Antibody Fv variants against a flavin reductase like domain-containing protein

The target is a flavin reductase like domain-containing protein. Its binding site combines a helix with neighboring strands and loops.

Target sequence: MFYRPEDGHGLPHNPFNAIITPRPIGWISTRAADGTNNLAPYSFFNGAAYFPPQVMFSTTGSKPDQDNTKDTVANIEATGVFCVNIVEYAMRDAMNATSQTLPREVDEFAHAGLTPVECETIACARIAGAPAALECKLTQIVTLPGESNRVVFGEVTGIHMRDECLKDGIFDVTTYQPLARLGYRDYSVVRDLFTLARPDD

Starting Fv: VH: EVQLVQSGAEVKKPGASVKVSCKASGYTFPEFFLHWVRQAPGQGLEWIGGISVDKGSAVYRRKFQGRVTMTADTSTSTVYMELSSLRSEDTAVYYCARLIPTLPNDVWGQGTLVTVSS VL: DVQVTQSPSSLSASVGDRVTITCRSSQSSSPSKYKDQFSWYLHKPGKAPQLLIYEASKRASGVPDRFSGSGSGTDFTLTISSLQPEDFATYYCMQSYLARRTFGQGTKVEIK

Predicted complex (target, then binder):
């Protein structure tokens, strides 16, 4: 099958996100103007650079729908900071609870049954006990073509790792089973690994 | 790219209210946080408060708490600042601005002169 | 509310002079040794304020090398290494904390 995006896909559901998978999830915490903690998951999230370490996530949408309009970018514009919390399989229900639209006065940590902890390098909360957290400062917001499409870039200023995830100095993905977004409503978790030796080893 | 265009000058009597508008242009009016700053004649810059555009949540400097209200209309990409119980010392140029502390660029409106006189 | 004290309130200088302006905040914008959210502005009558320095020491876009910022915690300094004719203006520091912004009182730099 072939289609041009401008012509539509002709299918029951848009297959675009099902092709771009598995996607890491950035569970992003921010702080609202009134000091209220905000927390929302983003599946348009990835590493962006290494020296210095940088991340990116996208907010997308051509207009508001009944699903999730979050204050994440407004909070980042006000404060200049955000924290990326890594989602383990055990936290999947808590993560899903923060993906819904809630009244702005609702503390999303409390709603999801999560304990906030203050970050070390930024004035922002992180999730207590997450397998990892990346403290970030905003470096760039890029507006993409279309309606309300923006990419947020951050430089990592602090890195938290749960000690149980370190095996002989290696941050071991098998200890926390990171959650990844697939297409439609599907998720996966890393359970099976294999190693490729580099050609010059 | 982003531009902030403010409403025109206003002349008000003491005890009245004024509502200054700030329209964002150059892209769709999405999740934004905008600040209001004023400068009275012969005085320094003074932060009044700020508002999250899509949620309408605002924070005000304590001095203005109870006299200032900030609102947003996402359908028109416009933020408003209303200052009530005006006094002669409220005569100032009022600016809206996008002030992100980690970025090398600000965006400022052109300013709106509000004159409060008997 | 945070208090920011700026000094001096005014100064007279000649083209080519080195100018130093200081600000002190009543509290750090970061309770532990975070990057400081502290900015410096230039303001001329009839124009919007112009960002010169952000994050205490980084020059904003298009700002000449003669402008430099330093300091951390509660004490911050703006230095103009060789004053130019266009630099006669009023200068403000500003501290950011969460969504809040606090300006210093300003320093008017006048031609001698």
């Amino acid at each position: 099958m072939f289609y041009r995006p401008e012509d539509g896909h002709g299918l029951p559901h848009n297959p675009f996100n099902a092709i771009i998978t598995p996607r890491p999830i950035g569970w992003i915490s921010t702080r609202a103007a009134d000091g209220t903690n905000n927390l929302a998951p983003y599946s348009f999230f990835n590493g962006a650079a290494y020296f210095p370490p940088q991340v990116m996530f996208s907010t997308t949408g051509s207009k508001p729908d009944q699903d999730n309009t979050k204050d994440t970018v407004a909070n980042i514009e006000a404060t200049g900071v955000f924290c990326v919390n890594i989602v383990e399989y055990a936290m999947r229900d808590a993560m899903n609870a923060t993906s819904q639209t809630l009244p702005r006065e609702v503390d999303e940590f409390a709603h999801a049954g999560l304990t906030p902890v203050e970050c070390e390098t930024i004035a922002c909360a992180r999730i207590a006990g997450a397998p990892a957290a990346l403290e970030c400062k905003l470096t760039q917001i890029v507006t993409l073509p279309g309606e309300s499409n923006r990419v947020v870039f951050g430089e990592v200023t602090g890195i938290h790792m749960r000690d149980e995830c370190l095996k002989d100095g290696i941050f071991d993905v098998t200890t926390y089973q990171p959650l990844a977004r697939l297409g439609y409503r599907d998720y996966s978790v890393v359970r099976d690994l294999f190693t490729l030796a580099r050609p010059d080893d | 790219e982003v531009q902030l265009v403010q409403s025109g000058a206003e002349v008000k009597k003491p005890g009245a209210s004024v509502k200054v508008s700030c329209k964002a242009s150059g892209y769709t009016f999405p999740e934004f946080f905008l600040h209001w700053v004023r400068q009275a004649p012969g005085q320094g810059l003074e932060w009044i408060g700020g508002i999250s555009v899509d949620k309408g949540s605002a924070v005000y400097r304590r001095k203005f708490q109870g006299r200032v209200t900030m609102t947003a209309d996402t359908s028109t990409s416009t933020v408003y600042m209303e200052l009530s119980s005006l006094r002669s010392e409220d005569t100032a140029v009022y600016y809206c601005a996008r002030l992100i502390p980690t970025l090398p660029n600000d965006v400022w409106g052109q300013g709106t002169l509000v004159t409060v006189s008997s | 509310d945070v208090q920011v004290t700026q000094s001096p309130s005014s100064l007279s200088a000649s083209v080519g002079d080195r100018v130093t302006i200081t600000c002190r905040s009543s509290q750090s914008s970061s309770p532990s040794k975070y990057k400081d959210q502290f900015s410096w502005y230039l303001h001329k009558p009839g124009k919007a304020p112009q960002l010169l320095i952000y994050e205490a020491s980084k020059r904003a876009s298009g700002v000449p090398d003669r402008f430099s910022g330093s300091g951390s915690g509660t004490d911050f300094t703006l230095t103009i290494s060789s004053l130019q004719p266009e630099d006669f203006a009023t200068y403000y520091c500003m501290q950011s904390y969460l969504a809040r912004r606090t300006f210093g009182q300003g320093t008017k730099v006048e031609i001698k």

H: and L: mark the binder's heavy and light chains, and target residues carry no prefix. Numbering runs sequentially along each chain and follows no antibody scheme. All structures and binding effects here are computed, not measured.

At the start, CDR-H1 and CDR-H2 meet the helix around D71 to A78, while CDR-H3 covers its end and reaches the strand at L138. The light chain touches the helix end and surrounding residues, including R31, T121 and K137. Each mutant adds one edit to the running best.

1. Here L:R101N, in CDR-L3, is examined. Predicted binding is greatly diminished, so the starting design remains the running best. The arginine hydrogen-bonds to the backbone of A78, near the end of the helix. Asparagine is probably too short to reach it, although the mutant gives no reliable structure to confirm this.

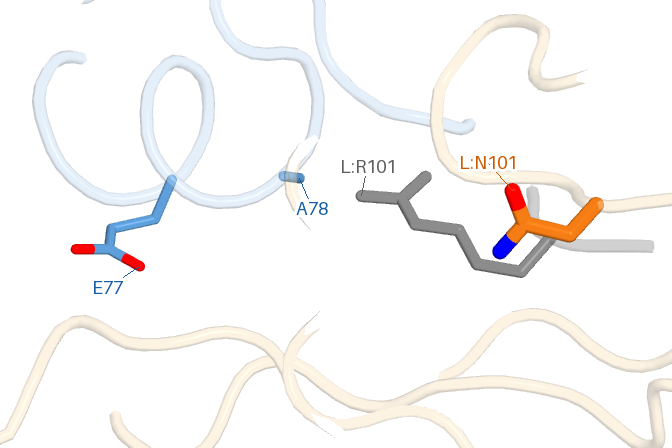
L:R101N beside E77 and A78, with the old side chain in gray, the new one in orange and target residues in blue. Each close-up shows one of several predicted models, with close polar atoms joined by dashes; the text counts only contacts that most of the models share.

2. H:S57K against the running best: predicted binding is much stronger. The CDR-H2 serine only grazes D71 and R104. Lysine packs against A32, D34 and R104, forms a salt bridge with D34, and hydrogen-bonds to T36 and the R104 backbone. Its length and positive tip seem to reach partners that serine cannot. The edit is carried forward.

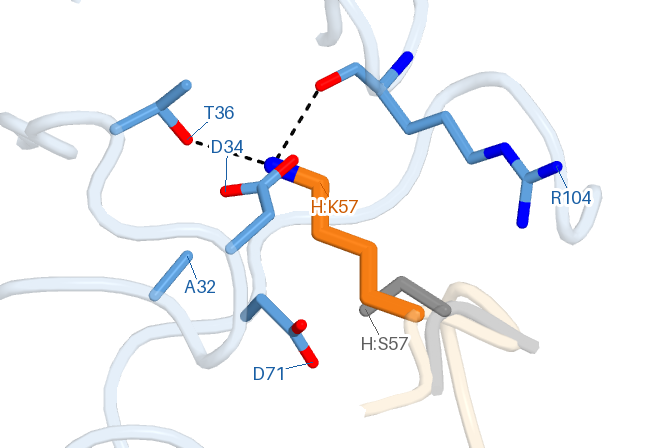
H:S57K with A32, D34, T36, D71 and R104.

3. The binder with H:F32S is expected to bind more tightly than the running best. Neither side chain makes much contact from this CDR-H1 position near A74 and E77. Elsewhere, H:D54 no longer sits close to the like-charged D71, though the contacts of H:Y27 with T143 and H:K57 with T36 are lost. Removing the ring may let the loops settle more favorably. This edit is also kept.

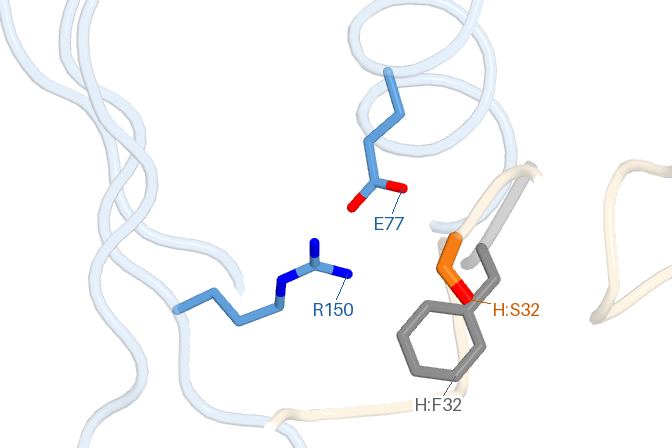
H:F32S with E77 and R150.

4. For H:E31Y, predicted affinity is lower than for the running best. This CDR-H1 glutamate forms a salt bridge with R150, hydrogen-bonds to T59 and R150, and lies against K70 and V73. Tyrosine retains only the V73 packing and an existing backbone hydrogen bond with A74. The ring apparently offers nothing in return for the lost polar contacts.

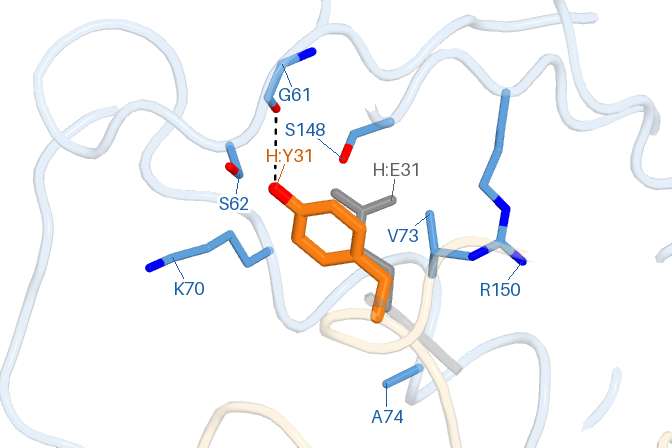
H:E31Y with K70, V73, A74 and R150.

5. Modelled binding strength for H:E31V seems level with the running best. Valine gives up the glutamate's contacts and merely brushes E77, but neighboring H:S32 gains packing against V73 and A74 and a backbone hydrogen bond to E77. A small residue may allow a compensating shift that tyrosine does not, so the charge appears dispensable. H:E31 stays.

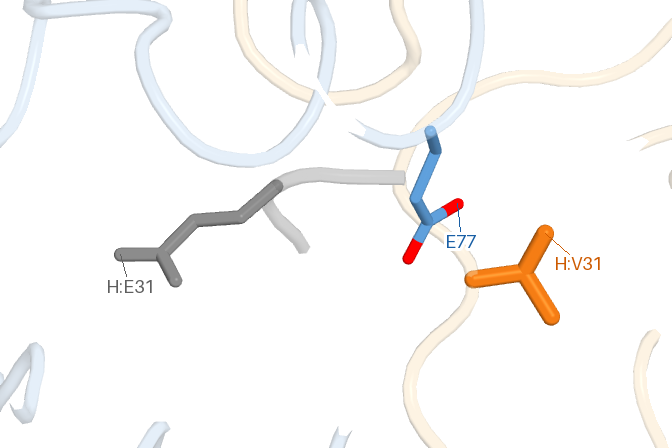
H:E31V near E77, with the old binder laid onto the new pose.

6. Taken on its own, H:P101Y is predicted to disfavor binding strongly. The CDR-H3 proline rests on T79 and G80, where the helix ends. No dependable pose emerges for the mutant. Tyrosine may be too large for this close approach, and it also removes proline's restraint on the loop backbone.

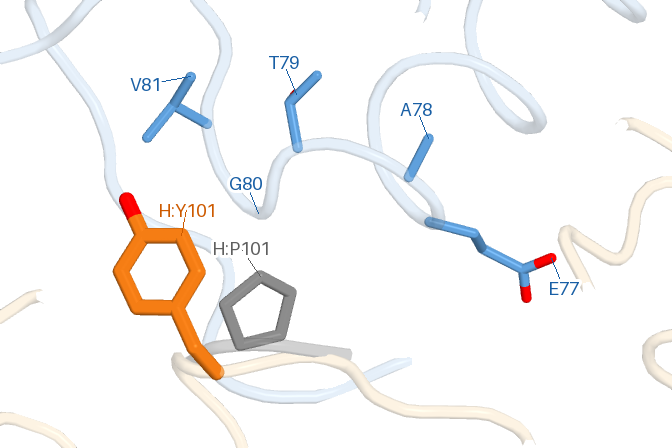
H:P101Y with the stretch from E77 to V81.

7. Next, H:T28E is examined. Predicted binding is essentially unaffected. The CDR-H1 threonine packs against R150; glutamate does too, adding contact with S148 and a hydrogen bond to its backbone. The new bond may only repay the cost of stripping water from a charged group. The edit is not kept.

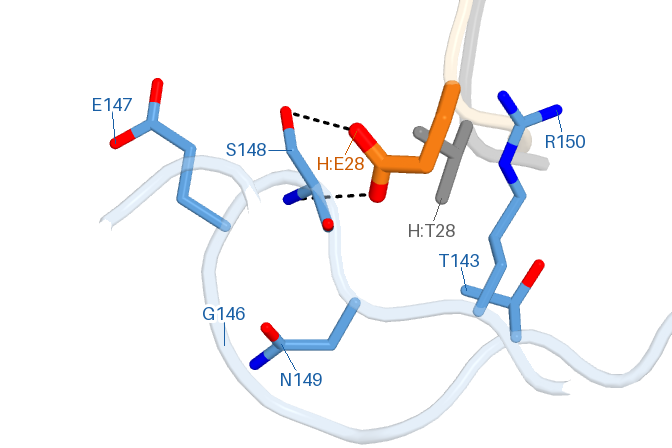
H:T28E with T143, S148, N149 and R150.

8. H:P101W against the running best: computed binding is much weaker. Tryptophan replaces the compact proline against T79 and G80, and again the binder cannot be placed with confidence. Both aromatic mutants suggest a need for small size, proline's rigidity, or both.

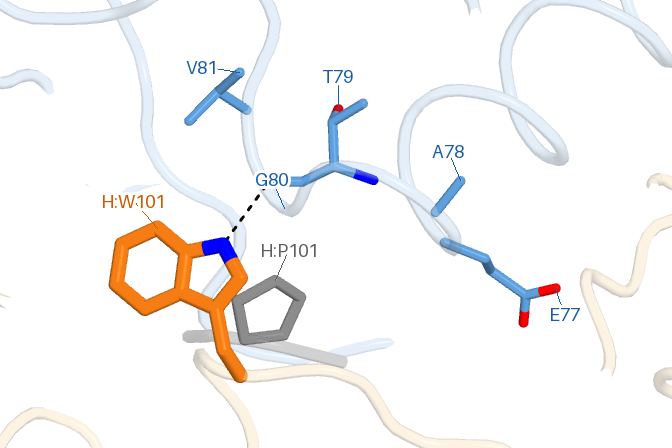
H:P101W with E77, A78, T79, G80 and V81.

9. The binder with H:T28H is expected to bind about as tightly as the running best. Histidine preserves the packing against R150 and also touches S148. With threonine, glutamate and histidine faring alike, this position looks tolerant, and an added contact need not bring a gain. H:T28 stays.

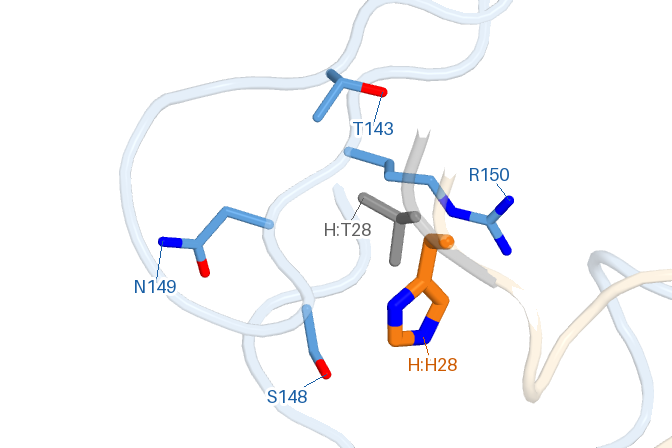
H:T28H with T143, S148, N149 and R150.

10. For L:R101Y, predicted affinity is lower than for the running best. Tyrosine loses the hydrogen bond to A78 and finds no stable contact of its own. CDR-H3 gains contacts with K137 and L138, but the backbone hydrogen bonds from H:E31 to A74 and H:F33 to E77 disappear. The arginine may therefore help seat both chains on the helix.

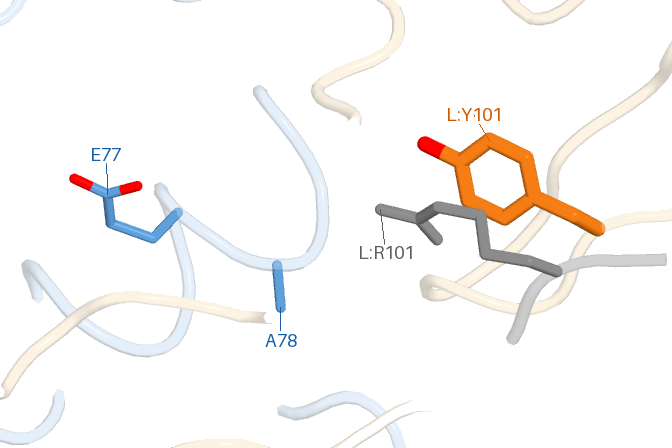
L:R101Y with E77 and A78.

11. Modelled binding strength for H:T102I seems far lower than for the running best. This CDR-H3 threonine lies against G80 and hydrogen-bonds to the L138 backbone. Isoleucine is similarly branched but is larger and has no hydroxyl. Losing that bond is a plausible cause, though the mutant's pose is too uncertain to inspect.

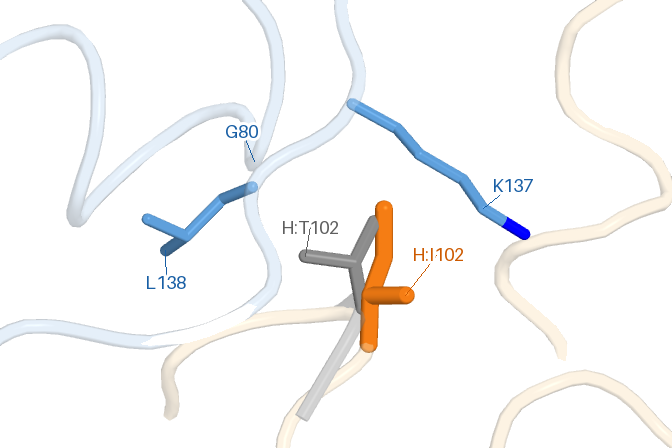
H:T102I with G80, K137 and L138.

12. By itself, L:R101F is predicted to disfavor binding strongly. Like tyrosine, phenylalanine makes no lasting target contact, and the bond to A78 and the same CDR-H1 backbone bonds are lost, despite some gains elsewhere. Neither a ring nor a short amide seems to replace arginine's long hydrogen-bond donor. The contacts do not clearly explain why phenylalanine costs more than tyrosine.

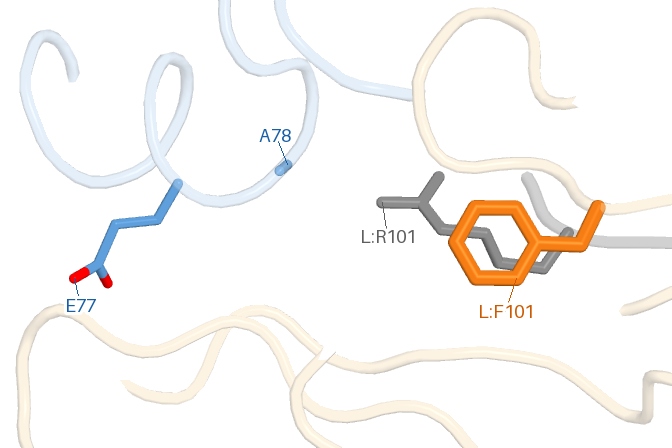
L:R101F with E77 and A78.

13. Here H:S32Y is examined. Predicted binding is diminished. Tyrosine, like serine, scarcely meets A74 and E77. H:F29 gains packing against T143, but H:E31 loses its backbone hydrogen bond with A74. Since phenylalanine also trails serine here, aromatic bulk probably disturbs how the loop sits.

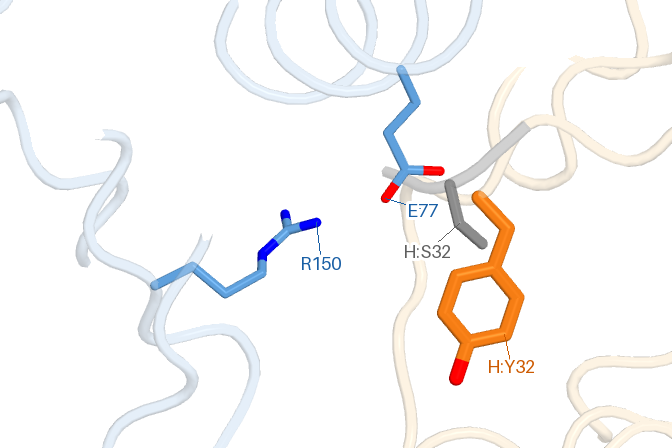
H:S32Y with E77 and R150.

14. H:K57W against the running best: predicted binding is much weaker. In the running best, the lysine lies against D34 and R104, whereas the mutant yields no trustworthy pose. A broad, neutral ring presumably fits poorly where a flexible, positive side chain can approach an aspartate.

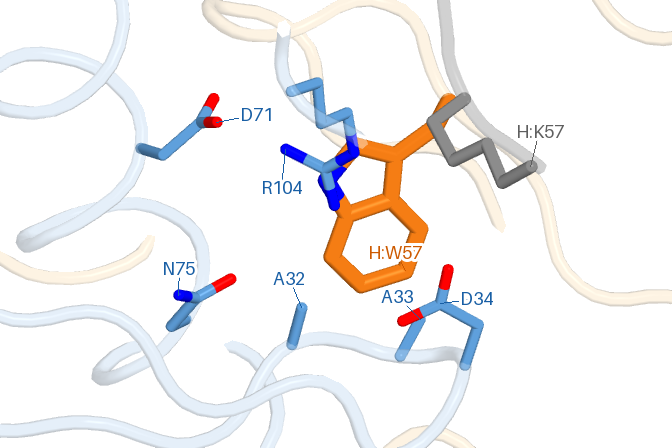
H:K57W laid onto the earlier design's pose, with A32, D34, D71 and R104.

15. The binder with H:D54G is expected to bind more tightly than the running best. The CDR-H2 aspartate packs against K70, while glycine only skims T69 and D71. The gains are nearby: H:K55 adds a salt bridge with E108 and a backbone hydrogen bond to D71, and H:K57 recovers its bond to T36. Glycine's flexibility, or the removal of a negative charge, may help position both lysines. The edit is kept.

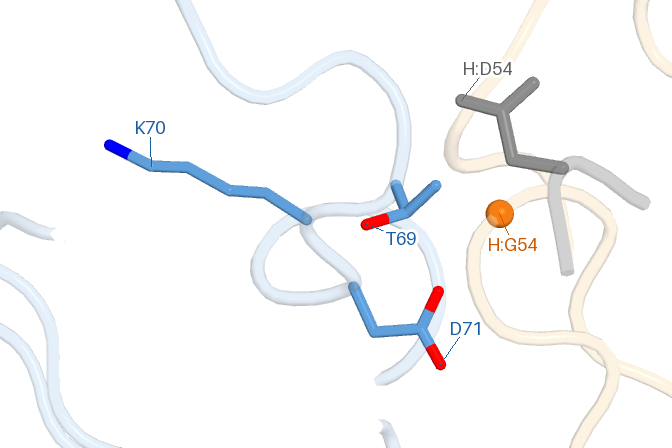
H:D54G with T69, K70 and D71.

The best design overall combines H:F32S, H:D54G and H:S57K. It is predicted to bind far better than the start, with a confidently modelled interface.

Final Fv: VH: EVQLVQSGAEVKKPGASVKVSCKASGYTFPESFLHWVRQAPGQGLEWIGGISVGKGKAVYRRKFQGRVTMTADTSTSTVYMELSSLRSEDTAVYYCARLIPTLPNDVWGQGTLVTVSS VL: DVQVTQSPSSLSASVGDRVTITCRSSQSSSPSKYKDQFSWYLHKPGKAPQLLIYEASKRASGVPDRFSGSGSGTDFTLTISSLQPEDFATYYCMQSYLARRTFGQGTKVEIK

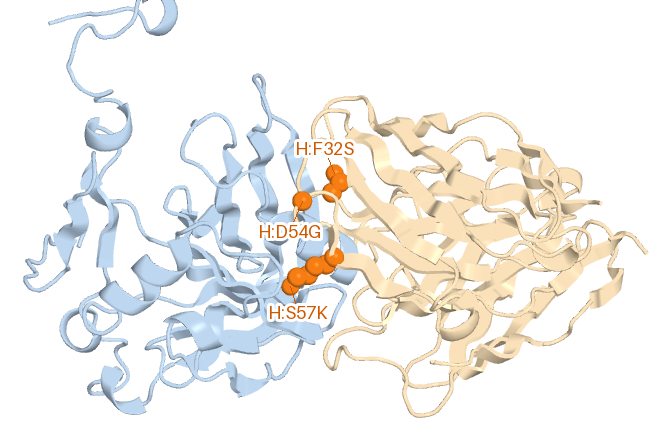
The final complex, with the target in pale blue, the binder in pale orange and side chains that differ from the start as orange spheres.

For this target, the predictions favor a close fit to the backbone at the helix end and adjacent strand: arginine at L:101 to reach A78, compact proline at H:101 against T79 and G80, and threonine at H:102 to bond with L138. In CDR-H2, they favor a long, positive side chain at H:57 near D34 and glycine at H:54, with H:K55 reaching E108. In CDR-H1, they prefer a small serine at H:32, while H:28 accepts varied polar residues and H:31 takes glutamate or valine. They argue against the aromatic residues tried at H:31, H:32, H:57, H:101 and L:101, against a short amide at L:101, and against trading the H:102 hydroxyl for hydrophobic bulk.